Q: The target is an HTH cro/C1-type domain-containing protein from Pseudomonadota: MSALIQDSPSPDIVLAKAVLAAREQLGMTQQELADIVGVDRSAVSRWKGAGLRVNSKTGELALLLVRIYRALFALFGGNLEDMRHFLRTDNHHLGGVPLQLMEQVQGLVQVVEYLDAIRGKV

The starting binder is a nanobody, numbered sequentially along its chain: EVQLVESGGGLVQPGGSLRLSCAASGFTFSNYYMSWVRQAPGKGLEWIGRISYSGKANYNPSLKSLVTISRDNSKNTLYLQMNSLRAEDTATYYCAREVVRYDYDGDDDEVEYDYWGQGTTVTVSS

Predicted complex (target, then binder):
């Protein structure tokens, strides 16, 4: 029965896959992702094989990014061009360009909260 | 038209300090990662470091203790502070604008520079 145990992905591998997929869909470079979650770019390159620890500060920031991705996907109906445009365009309500604000933890949280509020006003 | 203009180079004694500036115009400066690169006489280009939109810098490990990169987005200006200068730091110093490359298939993004300044020359000599 060892194959079934080895085939079950750890939460760390699942998070790594989710955040890397979000990076790709949102049109972010690996360096931009690294700067948002507070690691060296080389750490991002290693996540594919080694995973990203869910129970870590980096993991918490990565979960917020995945949450941003999911919110953008819901808001824009999966239109990647519109989702990418949102991240790179000045937003009056946020007081800056979302991708730039996200380099600070406070800004990352503000973007999450803004998107959640917009989704909640349906 | 995109322009990058370095300034602040000159003659400095060993152990001295120097701050270089790069004035940017013709684009939204805050939307770009920026790099410093140098070229010693008769040598190839050597990457010094890069700086993110909000000022997070990454450095060439061999130069990390000698340099500090900063930016002032309100003044459209990139800076390079150099300390404890040595004769081997004699070079032409360039600022460069990074192009964002989107790579769906790779683990690594390729970094390209689409605009360069003319360079400013630093000479470290007694």
């Amino acid at each position: 029965m060892s194959a079934l145990i080895q085939d079950s992905p750890s939460p760390d591998i699942v998070l790594a896959k989710a955040v890397l997929a979000a990076r790709e869909q949102l049109g972010m470079t690996q360096q931009e992702l690294a700067d948002i979650v507070g690691v060296d770019r080389s750490a991002v390159s290693r996540w594919k094989g080694a995973g990203l620890r869910v129970n870590s500060k980096t993991g918490e920031l990565a979960l917020l990014l995945v949450r941003i991705y999911r919110a953008l996907f819901a808001l824009f109906g999966g239109n990647l061009e519109d989702m990418r445009h949102f991240l790179r365009t000045d937003n009056h309500h946020l007081g800056g360009v979302p991708l730039q604000l996200m380099e600070q933890v406070q800004g990352l949280v503000q973007v999450v909260e803004y998107l959640d509020a917009i989704r909640g006003k349906v | 038209e995109v322009q990058l203009v370095e300034s602040g180079g000159g003659l400095v004694q060993p152990g001295g300090s120097l701050r270089l500036s790069c004035a940017a115009s013709g684009f939204t400066f805050s939307n770009y990662y920026m790099s410093w690169v140098r070229q010693a006489p008769g040598k190839g280009l050597e990457w010094i470091g890069r700086i993110s939109y909000s000022g997070k810098a990454n450095y060439n490990p061999s130069l990390k203790s000698l340099v500090t990169i900063s930016r002032d987005n309100s003044k459209n200006t990139l800076y390079l502070q150099m300390n404890s200068l040595r004769a081997e730091d004699t070079a032409t110093y360039y600022c460069a604008r990074e192009v964002v490359r989107y790579d769906y298939d790779g683990d690594d993004d390729e970094v390209e520079y689409d605009y360069w300044g003319q360079g400013t020359t630093v000479t470290v000599s007694s």

A: All structures here are computed, and each mutation's effect is inferred from those predictions rather than measured.

Q: What does S54→G + N58→Y do in the binder's CDR2?

A: The modelled interface deteriorates. Binder S54 hydrogen-bonds to target E103 through both backbone and side chain, and N58 bonds to target Q31. Glycine removes a hydroxyl and tyrosine adds bulk. Either could matter, but the mutant cannot be placed reliably, so its contacts are unknown.

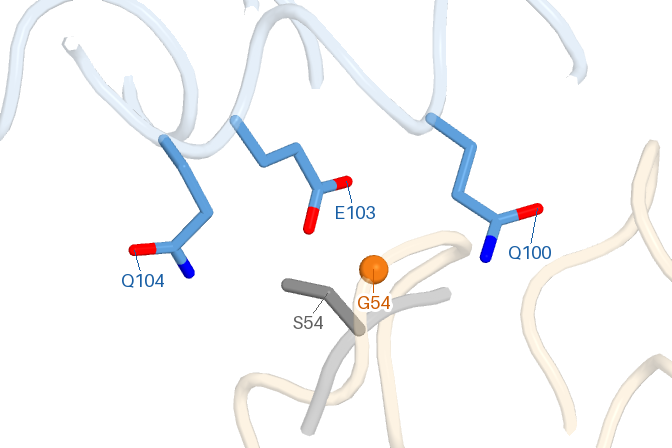
Binder S54→G near target Q100, E103 and Q104, with the old side chain gray, the new one orange and target residues blue. The close-ups each come from a single predicted structure, whose polar contacts are dashed; the description keeps to bonds found in a majority of the models.

Q: How about Y33→T + Y102→Q?

A: This mutant is expected to be a weaker binder than the starting design. Y33 in CDR1 lies against target Q31 and E32 and hydrogen-bonds to target D35, while Y102 in CDR3 rests on target R84. No dependable pose emerges, perhaps because the replacements cannot cover the same surface as the rings.

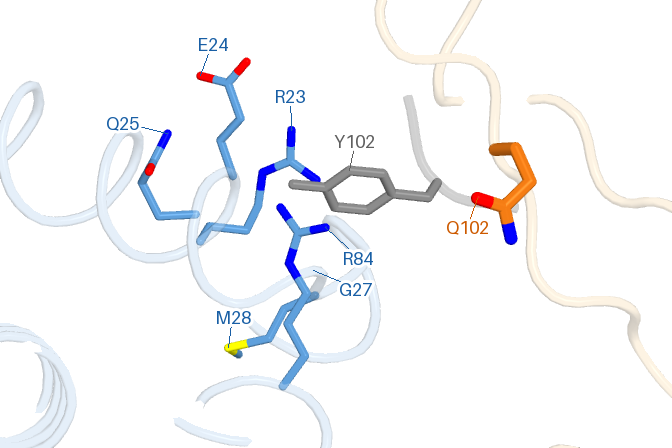
Y102→Q overlaid on the earlier pose, near target E24, G27 and R84.

Q: And D109→Q alone, in CDR3?

A: The modelled interface deteriorates. Binder D109 sits against target Q30 and R41. The mutant's placement is uncertain, but the result suggests that a short, acidic side chain suits this spot beside an arginine better than a longer, neutral one.

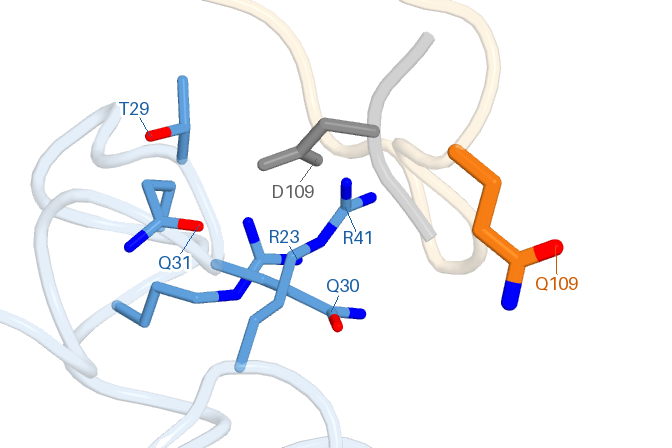
D109→Q overlaid on the earlier pose, near target R23, Q30 and R41.

Q: What comes of S52→T + N58→R + D103→S?

A: A weaker binder is expected. In CDR2, S52 hydrogen-bonds to target E103 and N58 to target Q31, whereas D103 in CDR3 has no consistent partner. Larger side chains might disturb those bonds, though there is no trustworthy pose to confirm it.

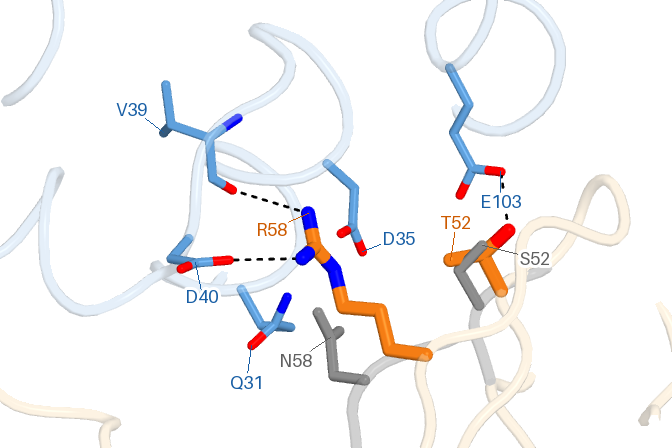
N58→R and S52→T with target Q31, D35 and E103.

Q: What happens with Y53→R + Y104→E?

A: The modelled interface deteriorates, leaving no clear binding arrangement. Y53 in CDR2 hydrogen-bonds to target E32 and also lies against the target's helical L99, Q100 and E103. Y104 in CDR3 touches and bonds to target R84. Both replacements look complementary in charge, but that alone evidently does not ensure a fit.

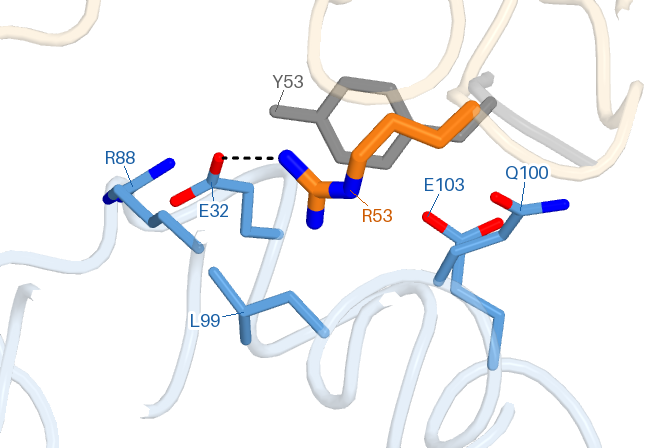
Y53→R among target E32, L99, Q100 and E103.

Q: What about R50→L + Y104→E?

A: The modelled interface improves, and this mutant becomes the current lead. R50 in CDR2 touches target Q31 but sits near the like-charged target R41. Leucine keeps the contact without the charge, plausibly relieving repulsion. Binder E104 loses the tyrosine's hold on target R84, V100 gains contact with target T29, and N58 loses its bond to target Q31. Neither mutation's contribution is isolated.

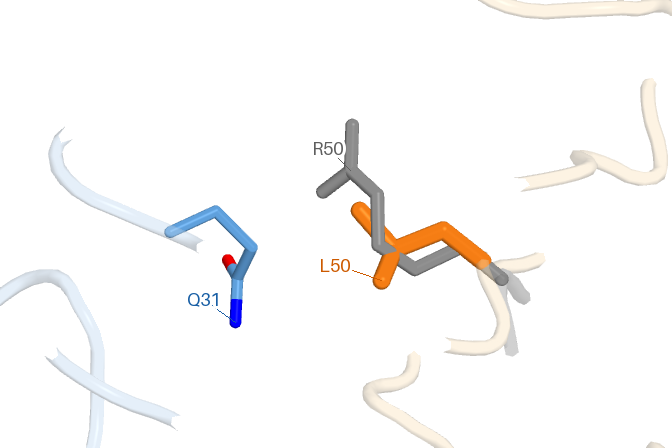
R50→L beside target Q31.

Q: On that lead, how does S54→G + V100→L fare?

A: It is expected to be a much weaker binder, and its position on the target is unresolved. Glycine again removes the hydroxyl that bonds to target E103, while leucine enlarges the CDR3 side chain resting on target T29. Either could be responsible.

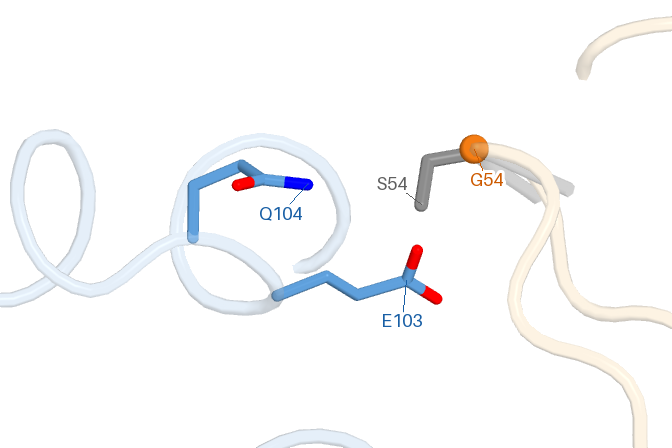
S54→G beside target E103 and Q104.

Q: What does V100→H + Y102→F + D103→Q do in CDR3?

A: The modelled interface improves, so all three join the current lead. Binder H100 keeps valine's contact with target T29. Binder Y102 now rests on target G27, and phenylalanine reaches target E24 as well. Q103 grazes target R23, where aspartate has no steady contact. The loop may fit more closely, but the credit belongs to the combination.

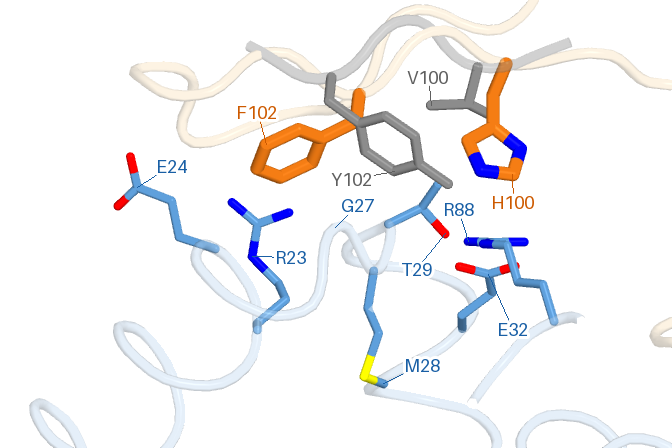
Y102→F and V100→H with target E24, G27 and T29.

Q: And S52→R + D108→T + D109→S?

A: The modelled interface deteriorates sharply, with no credible pose. In the current lead, D109 forms a salt bridge with target R23, touches target T29 and Q30, and bonds to the latter's backbone. Binder D108 only skims the target. Losing these acidic groups could hurt, as could forcing arginine in where the small binder S52 bonds to target E103.

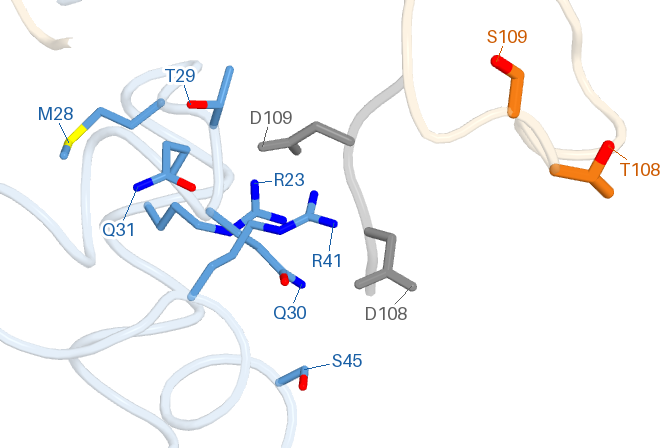
D109→S and D108→T overlaid on the earlier pose, near target R23, Q30 and R41.

Q: What is the effect of F102→Y + D109→S?

A: This one is expected to be a weaker binder. Tyrosine keeps target G27 but loses target E24. Serine gives up the salt bridge to target R23 and the hold on target T29 and Q30, merely brushing target R41. The loosening appears to spread: binder S54 and K56 lose packing against target E103, and binder H100 against target T29.

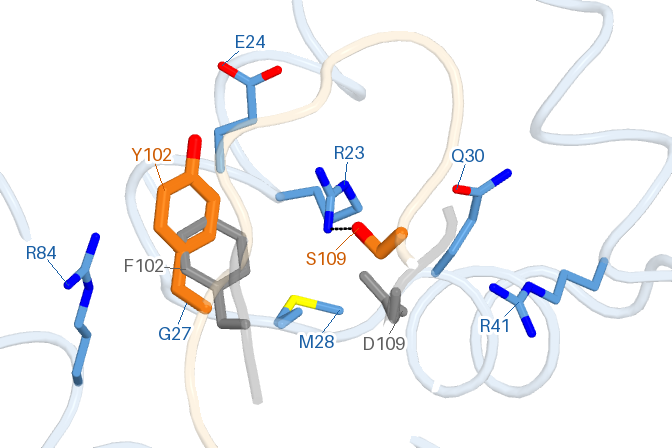
F102→Y and D109→S with target R23, E24, G27, Q30 and R41.

Q: How does N58→S do by itself?

A: A stronger binder is expected, and S58 enters the current lead. The asparagine only brushes target Q31, D35 and D40, whereas serine hydrogen-bonds to target Q31. The shorter side chain seems to place its polar group better.

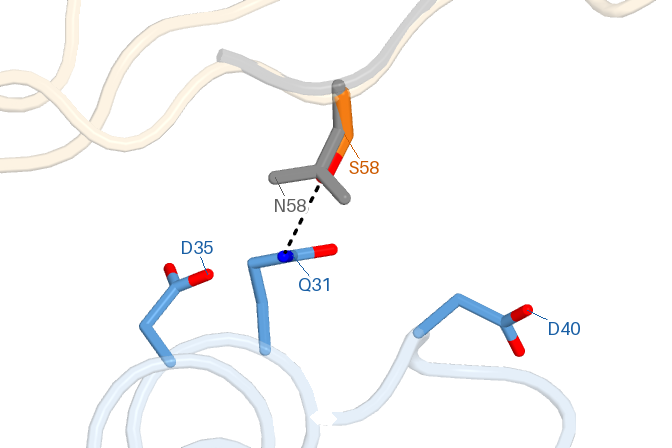
N58→S near target Q31, D35 and D40.

Q: What about F102→M + E110→I?

A: The modelled interface is essentially unchanged, so the current lead stays. Methionine touches target R23, E24 and G27, as phenylalanine now does, and CDR3 position 110 has no regular partner either way. Shifts elsewhere may cancel out: binder G106 and D108 gain bonds to target K48 and S45, for example, while binder S58 loses its bond to target Q31.

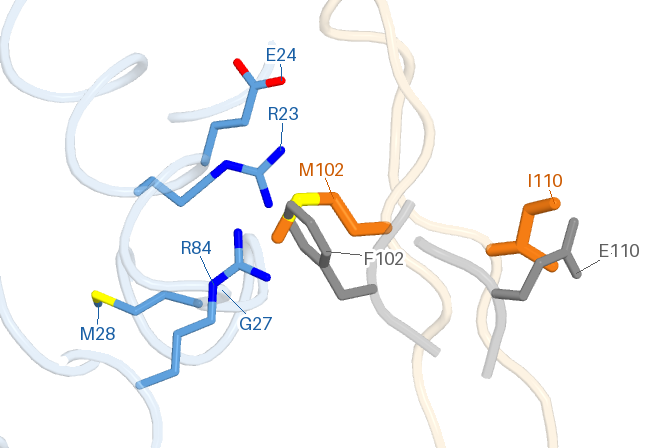
F102→M and E110→I, with target R23, E24 and G27.

Q: And F102→M + Y113→R?

A: The modelled interface improves, and both are carried forward. Methionine adds target M28 to phenylalanine's contacts, perhaps helped by its flexibility. Binder Y33 gains packing against target D35, and D109 gains a bond to target Q31's backbone but loses its salt bridge. Binder S58 loses its hydrogen bond. Position 113 makes no lasting contact before or after, so the contacts do not fully explain why this pairing outdoes the previous one.

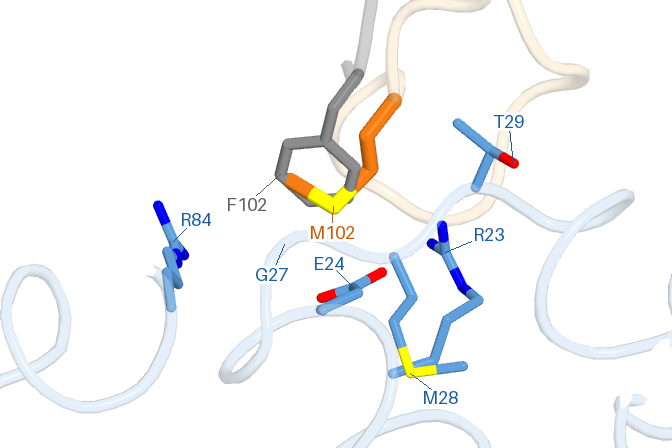
F102→M with target R23, E24, G27 and M28.

Q: What follows from L50→R + S54→G + M102→F?

A: The mutant is expected to be a weaker binder. Arginine still touches target Q31, glycine retains only the backbone bond to target E103, and phenylalanine loses target R23 and M28. Binder Y53, H100 and G106 also lose contacts. A new salt bridge from binder E104 to target R84 apparently cannot compensate.

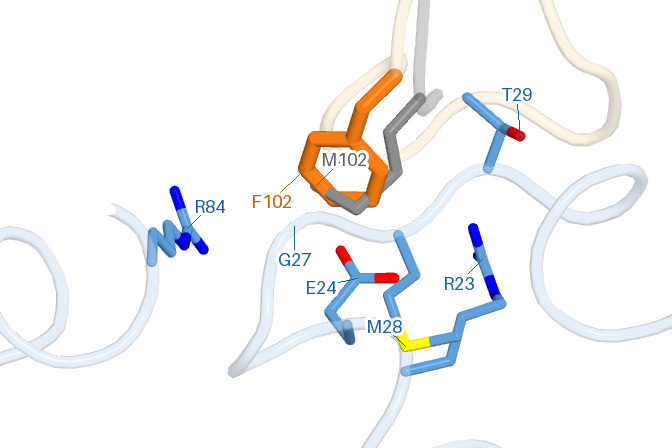
M102→F with target R23, E24, G27 and M28.

Q: In CDR1, what does S30→K + Y33→M do?

A: The modelled interface deteriorates greatly, and no reliable placement is found. Binder S30 bonds to target Q100 through its backbone, which lysine could in principle preserve. Methionine cannot reproduce Y33's flat ring against target Q31, E32 and D35, or its hydroxyl for bonding. That makes it a plausible cause, though an unproven one.

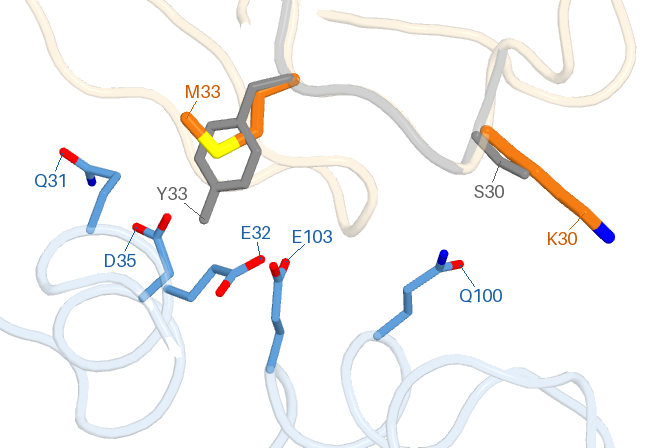
Y33→M and S30→K overlaid on the earlier pose, near target Q31, E32, D35 and Q100.

Q: How does Y53→K + M102→R + D109→Q compare with the current lead?

A: A far weaker binder is expected. Positive charges replace both the ring against target E32, Q100 and E103 and the methionine beside target R23. Glutamine replaces the aspartate bonded to the target backbone at Q30 and Q31. The new contacts cannot be determined, and any of these changes could contribute.

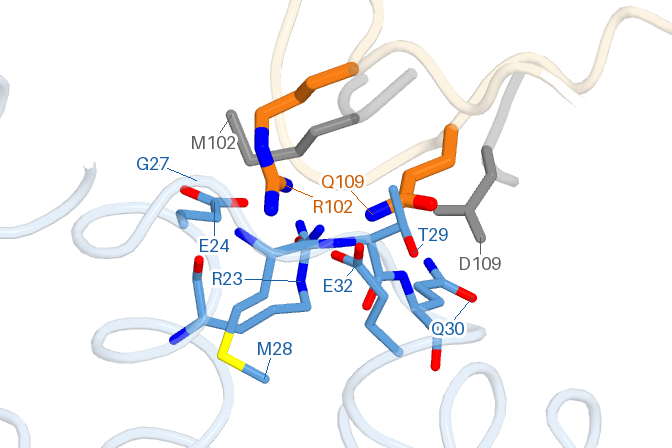
D109→Q and M102→R overlaid on the earlier pose, near target R23, E24, T29 and Q30.

Q: What about Y53→Q + D109→T?

A: The modelled interface deteriorates severely. Glutamine can hydrogen-bond but lacks tyrosine's broad face against target E32, Q100 and E103. Threonine lacks the carboxylate suited to bonding with the target backbone at Q30 and Q31. Without a convincing pose, both explanations remain tentative.

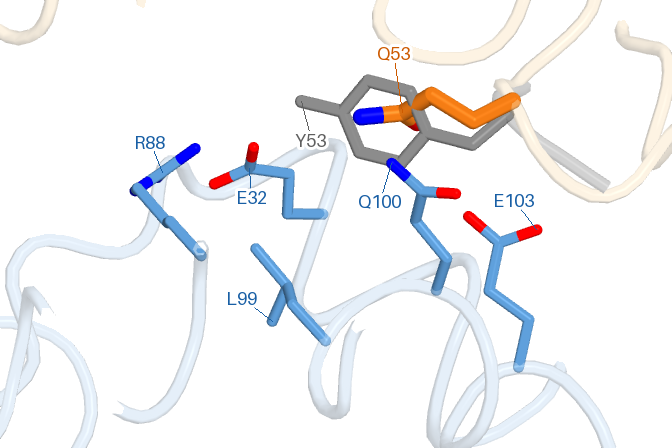
Y53→Q overlaid on the earlier pose, near target E32, Q100 and E103.

Q: And N31→I + S54→K + D107→Y?

A: This is expected to be a much weaker binder, with no settled pose. Isoleucine cannot replace binder N31's hydrogen bond to target Q100, and lysine may be too long for serine's place against target E103, despite the opposite charge. Binder D107 bonds to target Q30 through its backbone, so tyrosine's effect is harder to judge.

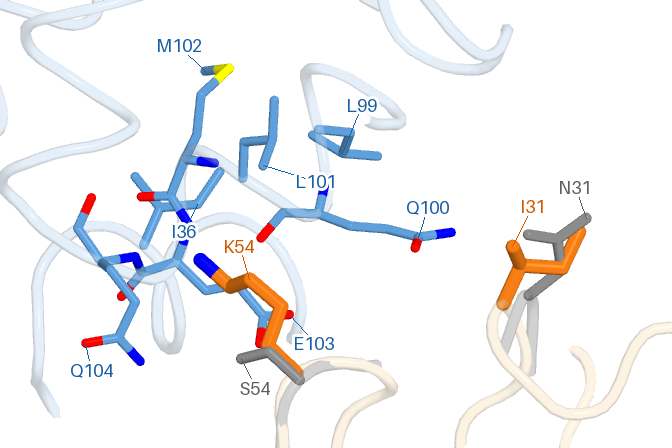
S54→K and N31→I overlaid on the earlier pose, near target Q100 and E103.

Q: Which design is best overall?

A: It is the lead carrying R50→L + N58→S + V100→H + Y102→M + D103→Q + Y104→E + Y113→R. Its interface is predicted with confidence, and it is expected to be a much stronger binder than the starting design.

Its sequence is: EVQLVESGGGLVQPGGSLRLSCAASGFTFSNYYMSWVRQAPGKGLEWIGLISYSGKASYNPSLKSLVTISRDNSKNTLYLQMNSLRAEDTATYYCAREVHRMQEDGDDDEVERDYWGQGTTVTVSS

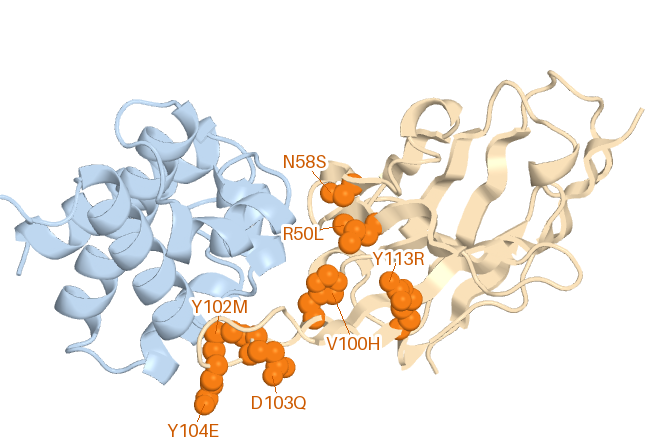
The whole final complex, with the target pale blue, the binder pale orange and side chains that differ from the start as orange spheres.

Q: What does this target want from a binder?

A: The predictions favor tyrosines at binder positions 33 and 53, combining packing and hydrogen bonds on the target helices that carry Q31, E32, D35, Q100 and E103. Around them, they favor small polar side chains, with binder S30 and N31 meeting target Q100, and binder S52 and S54 joining K56 at target E103. Uncharged leucine appears to suit binder position 50, and serine position 58.

In CDR3, they favor histidine at 100 against target T29 and Q31, methionine at 102 against target R23, E24, G27 and M28, and aspartates at 108 and 109, meeting target R41 and the target backbone at Q30 and Q31 respectively.

They disfavor mutants that remove either of those tyrosines, replace binder S52, S54 or D109, or restore arginine at binder position 50. Only N58→S and D109→Q appear as single mutations, so the other preferences are inferred from combinations and modelled contacts.